Client: The target is a lipocalin/cytosolic fatty-acid binding domain-containing protein from Eutheria.

Target sequence: MVLPWALAVLSLLPLLEAQSPACANLTAKPITNATLDWLSGRWFYIGSVFLDPAFKQMVQKVQASDFYFTPNLTQDTILFQQYLSIDDHCEYNSSVLWVHRENATLSRYDSGKKFMAQLLLQDFNSTYLLAFSMDDENKRGLSFYANKPEATPEQLEGFREALECKGMDKSEIMYTDWKKDQCEPLRRQHQLERKKEPDSSPGPPAGGHSSEPPSP

Starting minibinder: EEEEEFERLEFRYKLRQELKEILREHAGDGDGVSIDDLYDAARDFFFFFFVFLFDEAEDEEFLRLYYRRQ

Folding the sequences together gives this model.
């Protein structure tokens, strides 16, 4: 009788690992209006892992980045306005993301090409992750974002746990350094342009955003 | 002003060429990887980082300005 229950226990071990609370919370959840409202505002790129060697080398050039999400709940779009500090210069870009609610996916089109990322929410109320090409073993990527320029130790541990759940190496994290931000003069210029012509300003609005994700 | 715009275009042009060279270097050990394959591979990556990488019109504008100053 020992053998039958031992076989049953062994067959449950893989299911228990798949059901672990930390890894279960990393599954994509449908994007709702509450999700989009929570995403509205300013975010900071904290760090990432990318398996593609070219992407690693290119991402290592990124010193700091912050950006603004402005959702349109009627059109299921997000205006994405990014400041990127790279090679001691500031780059600014604006584009539109498309929201795919049921798949928890954001997409962007450029030059006839489609880019996609999956939104992953954790238990922390002030961070999120994007997953890239997770079905391609050679190109998998995971990037981590917070509503402040530096993540707390607890938030960083959450990022490391997410990497482990996805079978990715936490020793490979490429971190930004907010002290290297080059974009403050341009942010100020854009804020001044917004005050003069708010509907036609190229820059994002100044201001905060909710630090609390929607509860499941 | 025209000088400030030229400097911004020059930096973006040089950065675009450098990023493209990184892609080429990682494909350059294999004879079967085309530049189109590199662009296809880069599509998933440029979501949040390098949205400006494929801007031929801006490259052409920089080159016109550059040769005008020669």

Consultant: Every structure and outcome here is a computed prediction, and no binding has been measured.

Client: Tighter or looser binding after changing the binder's phenylalanine 11 to isoleucine, arginine 12 to leucine, aspartate 44 to arginine and phenylalanine 45 to isoleucine?

Consultant: Much looser, as predicted. Ile11 keeps target His89 but loses Asp87 and Glu91, and Leu12 cannot form arginine's salt bridge to Glu91. Ile45 no longer reaches target Met58 and Val59. Any of these losses could matter, and the starting design remains the running best.

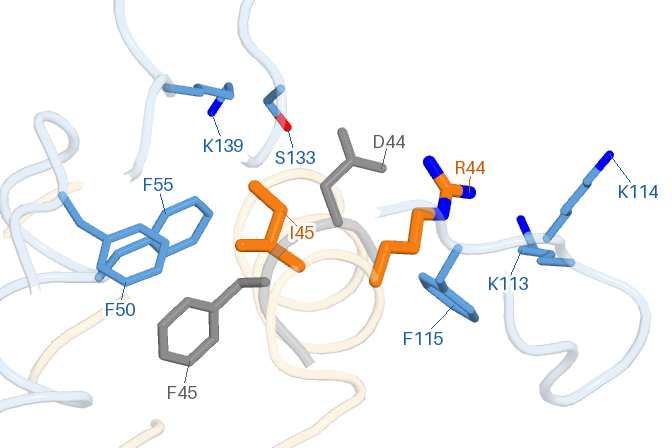
Phenylalanine 45 to isoleucine and aspartate 44 to arginine, with old side chains gray, new ones orange, and target residues, including Phe55 and Phe115, blue. In every panel, a dashed line is a polar contact in that particular model; the text goes by what most predictions agree on, which may be fewer bonds.

Client: Rate leucine 19 to phenylalanine, histidine 26 to asparagine, phenylalanine 45 to methionine and valine 51 to aspartate: helps, hurts, or neutral?

Consultant: Helps, in the model, so all four carry forward. The binder shifts, and its loop residue Asp51 adds a salt bridge to target Arg108, where valine only packed. On the first helix, Asn26 gains a hydrogen bond to target Gln57, while Phe19 keeps Met58 but loses Lys61. Met45 trades target Met58 and Val59 for Lys139. The new polar pairings may explain the gain, though none is isolated.

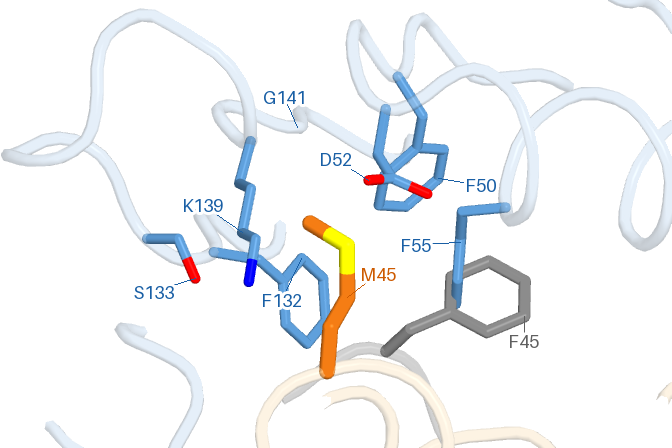
Phenylalanine 45 to methionine, with target Phe50, Phe55 and Lys139.

Client: Rank phenylalanine 11 to arginine, leucine 15 to valine, isoleucine 22 to tyrosine and leucine 23 to serine against the running best: which binds more strongly?

Consultant: The running best, by a wide predicted margin. The binder moves, and Arg11 retains only His89 of the target patch that phenylalanine covered. Val15 loses target Lys61, Tyr22 loses Met58, and position 23 stays peripheral. The first helix probably gives up too much nonpolar packing.

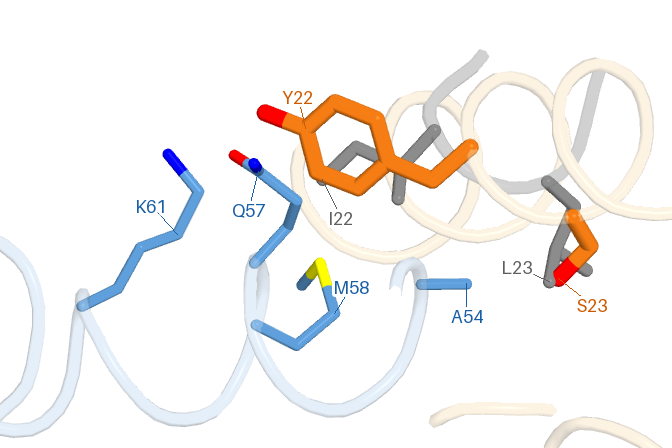
Isoleucine 22 to tyrosine and leucine 23 to serine, with target Ala54, Gln57 and Met58.

Client: Does methionine 45 to isoleucine with phenylalanine 50 to valine raise, lower, or preserve binding?

Consultant: Lowers it, by prediction. The binder's Phe50 lies against a hydrophobic patch of target Phe55, Met58, Val59, Val62 and Leu84. In the mutant's altered pose, Val50 meets target Glu91, Tyr92 and Asn93, likely a poorer match for a nonpolar group. Ile45 keeps only target Phe55.

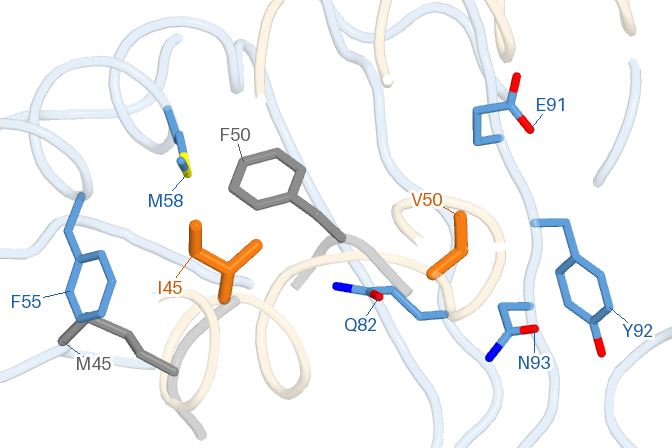
Phenylalanine 50 to valine and methionine 45 to isoleucine, with the old binder overlaid on the new pose, beside target Phe55, Glu91 and Tyr92.

Client: Tighter or looser after arginine 12 to lysine and leucine 53 to tyrosine?

Consultant: Looser, as modelled. Lys12 preserves the salt bridge to target Glu91, but Tyr53 loses leucine's contact with target Met58 and finds no stable partner. Binder Asn26 also loses its hydrogen bond. Conserving the charge is not enough here.

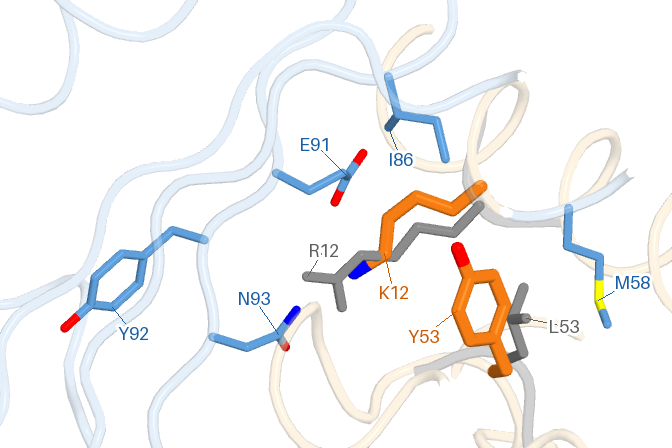
Arginine 12 to lysine and leucine 53 to tyrosine, with target Met58 and Glu91.

Client: Does phenylalanine 11 to leucine with aspartate 44 to leucine help, hurt, or do neither?

Consultant: It hurts predicted binding badly. Phe11 spans target Ile86, Asp87, His89 and Glu91, whereas Leu11 reaches only His89. Leu44 settles against target Phe115, which aspartate only grazed, and the binder shifts. Position 11 may need a broad ring as well as hydrophobicity.

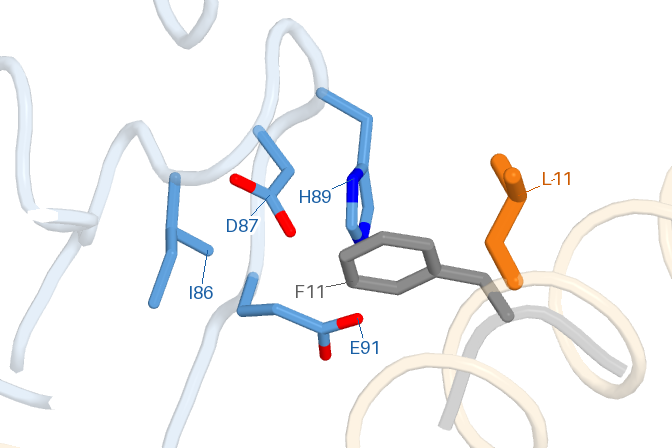
Phenylalanine 11 to leucine, with target Ile86, Asp87, His89 and Glu91.

Client: Which binds more strongly, the running best or a mutant with alanine 41 to aspartate and phenylalanine 47 to tryptophan?

Consultant: The mutant is predicted to be stronger, and both substitutions join the running best. On the second helix, Trp47 keeps target Arg108 and Phe115, gives up Asp110, and adds Leu97, Ser107, Met116 and Ala117. Position 41 goes from marginal contact to none that lasts, so the larger ring is a plausible explanation, although the two effects cannot be separated.

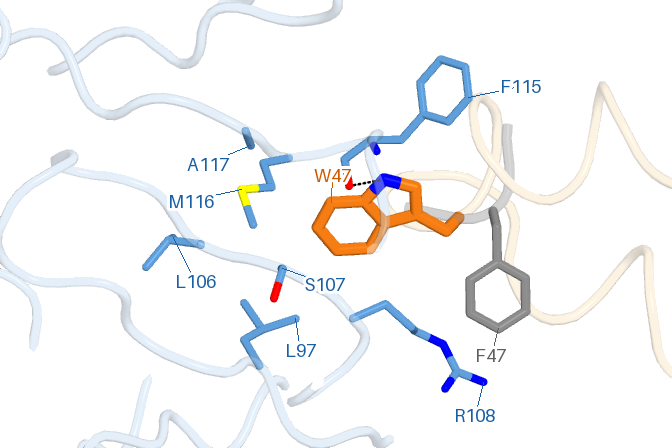
Phenylalanine 47 to tryptophan, with target Leu97, Arg108, Phe115 and Ala117.

Client: Indicate whether asparagine 26 to valine with tryptophan 47 to leucine raises, lowers, or preserves binding.

Consultant: Lowers it, in the model. Leu47 touches target Phe115 and makes a backbone hydrogen bond to Arg108, but leaves most of tryptophan's site uncovered. Val26 still rests on target Pro53 and Ala54, yet its side chain cannot hydrogen-bond to Gln57.

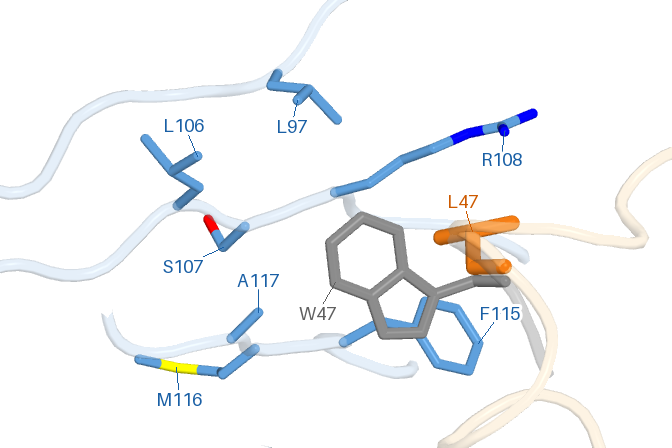
Tryptophan 47 to leucine, with target Leu97, Arg108 and Phe115.

Client: Tighter or looser after methionine 45 to phenylalanine, phenylalanine 46 to leucine, phenylalanine 48 to tryptophan and phenylalanine 49 to histidine?

Consultant: Looser is the prediction. Positions 45 and 46 keep only target Phe55. Trp48 reaches more hydrophobic surface but loses target Tyr145. His49 leaves the target's aromatic cluster of Tyr45, Phe50, Phe55 and Phe132 for a site where it hydrogen-bonds to Gln82, possibly a poor exchange.

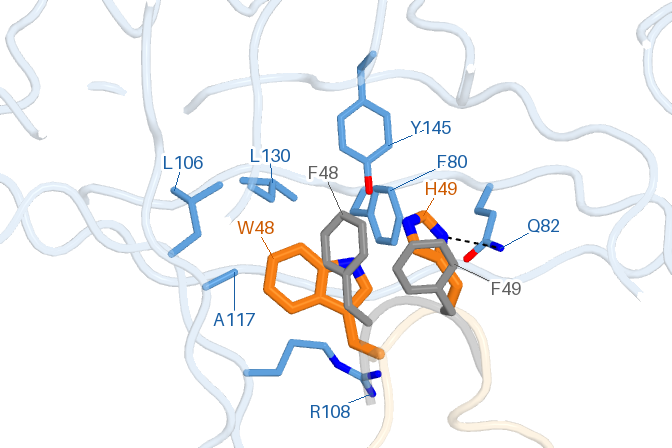
Phenylalanine 48 to tryptophan and phenylalanine 49 to histidine, with target Phe80, Gln82 and Leu130.

Client: Rate phenylalanine 11 to asparagine, glutamate 25 to aspartate, arginine 43 to lysine and aspartate 51 to lysine: helps, hurts, or neutral?

Consultant: Hurts, as computed. Asn11 holds only target His89. Lys51 loses the salt bridge and puts a positive charge beside target Arg108, which is probably unfavorable. Position 25 is hardly involved either way, and Lys43's new contact with target Phe115 does not rescue the mutant.

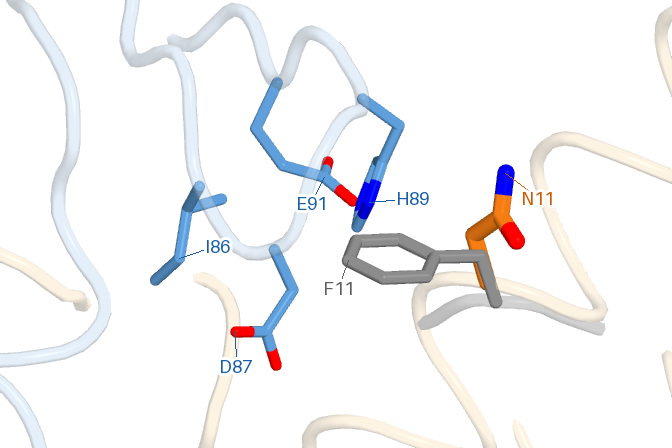
Phenylalanine 11 to asparagine, with target Ile86, His89 and Glu91.

Client: How does glutamate 18 to tyrosine with aspartate 44 to methionine rank against the running best?

Consultant: The running best is predicted to bind more strongly. Tyr18 lies against target Met58 and Lys61 but forfeits the salt bridge to Lys61. That pairing may be worth having despite the like charge of target Asp87 nearby. Met44 touches target Phe115, as aspartate now does.

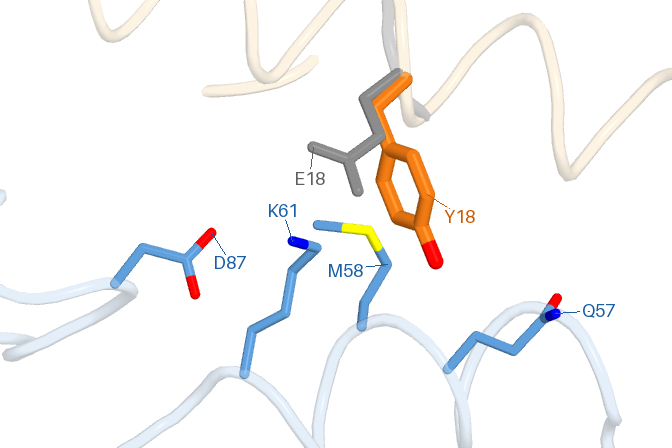
Glutamate 18 to tyrosine, with target Met58, Lys61 and Asp87.

Client: Does aspartate 44 to methionine with phenylalanine 46 to tryptophan raise, lower, or preserve binding?

Consultant: Lowers it, as modelled. Met44 keeps target Phe115, and Trp46 meets the same target Ala54, Phe55 and Met58 as phenylalanine. Polar contacts even appear elsewhere, so the contacts do not explain this result.

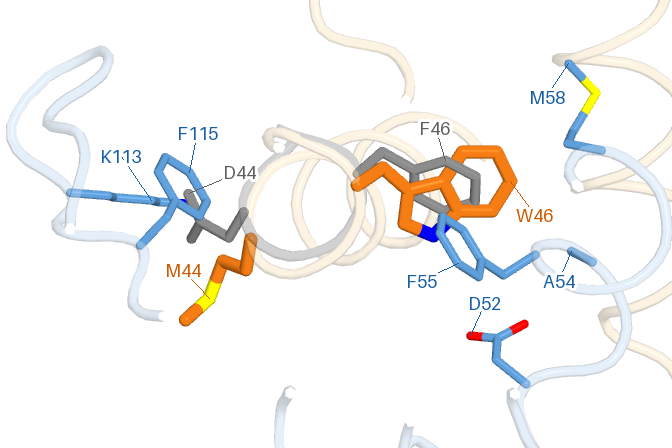
Phenylalanine 46 to tryptophan and aspartate 44 to methionine, with target Phe55, Met58 and Phe115.

Client: Tighter or looser after glutamate 18 to isoleucine and phenylalanine 49 to valine?

Consultant: Looser, by prediction. Ile18 only brushes target Lys61, and the salt bridge is gone. Val49 keeps target Phe55 and Phe132 but loses Tyr45, Phe50 and Ser143, suggesting it is too small to fill that site.

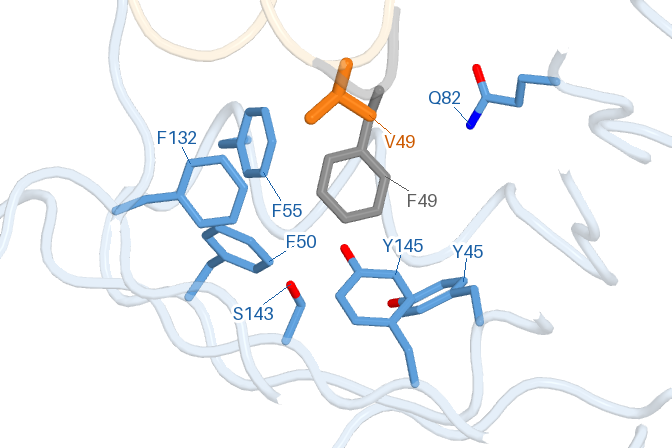
Phenylalanine 49 to valine, with target Tyr45, Phe50, Phe55 and Phe132.

Client: Helpful, harmful, or neutral: leucine 23 to arginine, glutamate 25 to tyrosine, phenylalanine 48 to isoleucine and phenylalanine 52 to isoleucine?

Consultant: Very harmful to predicted binding. Phe48 nestles among Phe80, Leu130, Phe132 and Tyr145 on the target's strands, whereas Ile48, in a shifted pose, meets only Tyr45. Ile52 loses target Leu84, and Tyr25 has no steady partner. Arg23 gains a salt bridge to target Asp52, apparently too little to offset the lost packing.

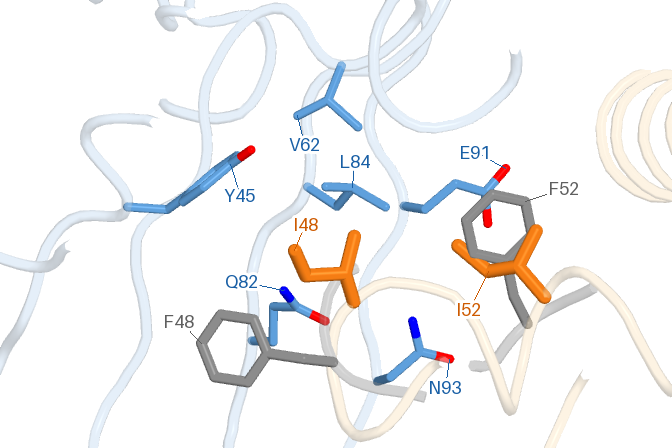
Phenylalanine 48 to isoleucine and phenylalanine 52 to isoleucine, with the old binder overlaid on the new pose, beside target Tyr45, Leu84 and Glu91.

Client: Rank phenylalanine 48 to tyrosine with phenylalanine 49 to glutamate against the running best: which is stronger?

Consultant: The running best, in the model. Tyr48 keeps target Phe80 and adds Leu97, but loses Leu130, Phe132 and Tyr145. Glu49 hydrogen-bonds to target Tyr145 while abandoning the aromatic cluster. Taking polar groups out of water into such oily surroundings is probably costly.

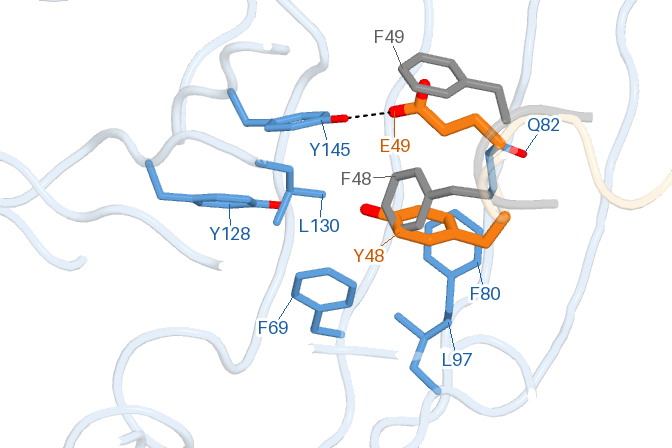
Phenylalanine 48 to tyrosine and phenylalanine 49 to glutamate, with target Phe80, Gln82 and Tyr145.

Client: Is binding raised, lowered, or preserved by isoleucine 22 to asparagine and phenylalanine 48 to valine?

Consultant: Sharply lowered, as computed. Val48 retains only target Phe80, and Asn22 exchanges packing against target Met58 for a hydrogen bond to Gln57. Both remove hydrophobic contact, so either could drive the drop.

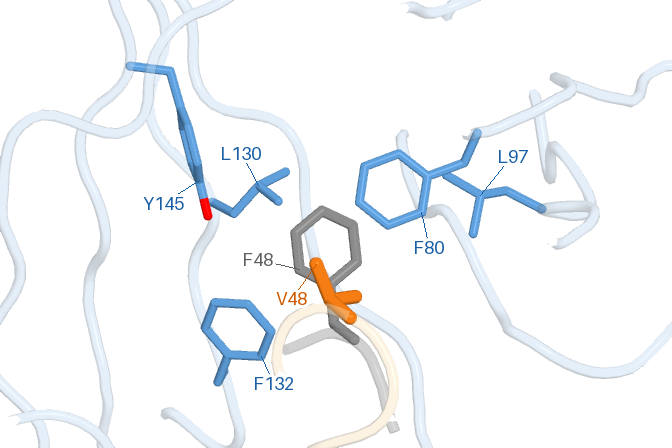
Phenylalanine 48 to valine, with target Phe80, Leu130, Phe132 and Tyr145.

Client: Tighter or looser after glutamate 18 to asparagine and aspartate 44 to isoleucine?

Consultant: Looser, the model predicts. Asn18 replaces the salt bridge to target Lys61 with a hydrogen bond, perhaps a weaker link. Ile44 adds target Lys113 alongside Phe115, without a net benefit.

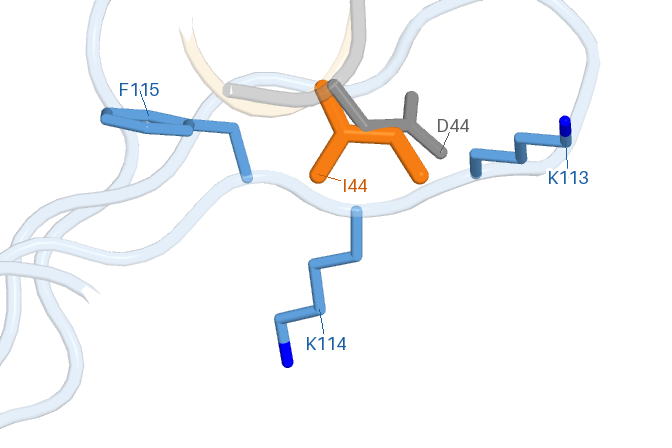
Aspartate 44 to isoleucine, with target Lys113, Lys114 and Phe115.

Client: Which design is best overall?

Consultant: The one combining leucine 19 to phenylalanine, histidine 26 to asparagine, alanine 41 to aspartate, phenylalanine 45 to methionine, phenylalanine 47 to tryptophan and valine 51 to aspartate. It is predicted to bind better than the start, with a confidently modelled interface.

Final sequence: EEEEEFERLEFRYKLRQEFKEILRENAGDGDGVSIDDLYDDARDMFWFFFDFLFDEAEDEEFLRLYYRRQ

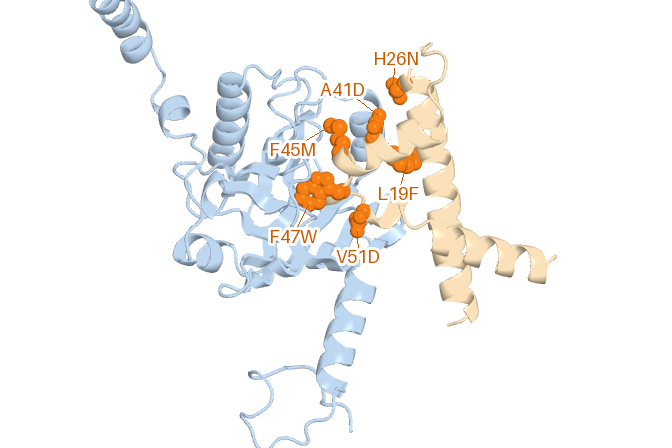
The whole final complex, with the target pale blue, the binder pale orange and side chains that differ from the start as orange spheres.

Client: What does this target want from a binder?

Consultant: The predictions favor an aromatic core where the binder's second helix runs into the loop. Trp47 spreads from target Leu97 to Phe115, Phe48 and Phe49 sit among the target's aromatic side chains, and binder Phe46 and Phe50 cover target Phe55 and Met58. Met45 and Phe52 flank this core. On the first helix, they favor Phe11's ring across the target's Ile86 to Glu91 stretch, and nonpolar Phe19 and Ile22 against target Met58.

Around that packing, they favor matched polar partners: binder Arg12 with target Glu91, Glu18 with Lys61, Asn26 with Gln57, and Asp51 with Arg108.

They disfavor small aliphatic residues at binder positions 11 and 47 through 50, polar replacements at 11, 22, 48 and 49, and a positive charge at 51. Extra bulk is no guarantee, since mutants with tryptophan at 46 or 48, or hydrophobic replacements for Asp44, also fare worse. Every mutant combines substitutions, so each preference for a single position remains an inference.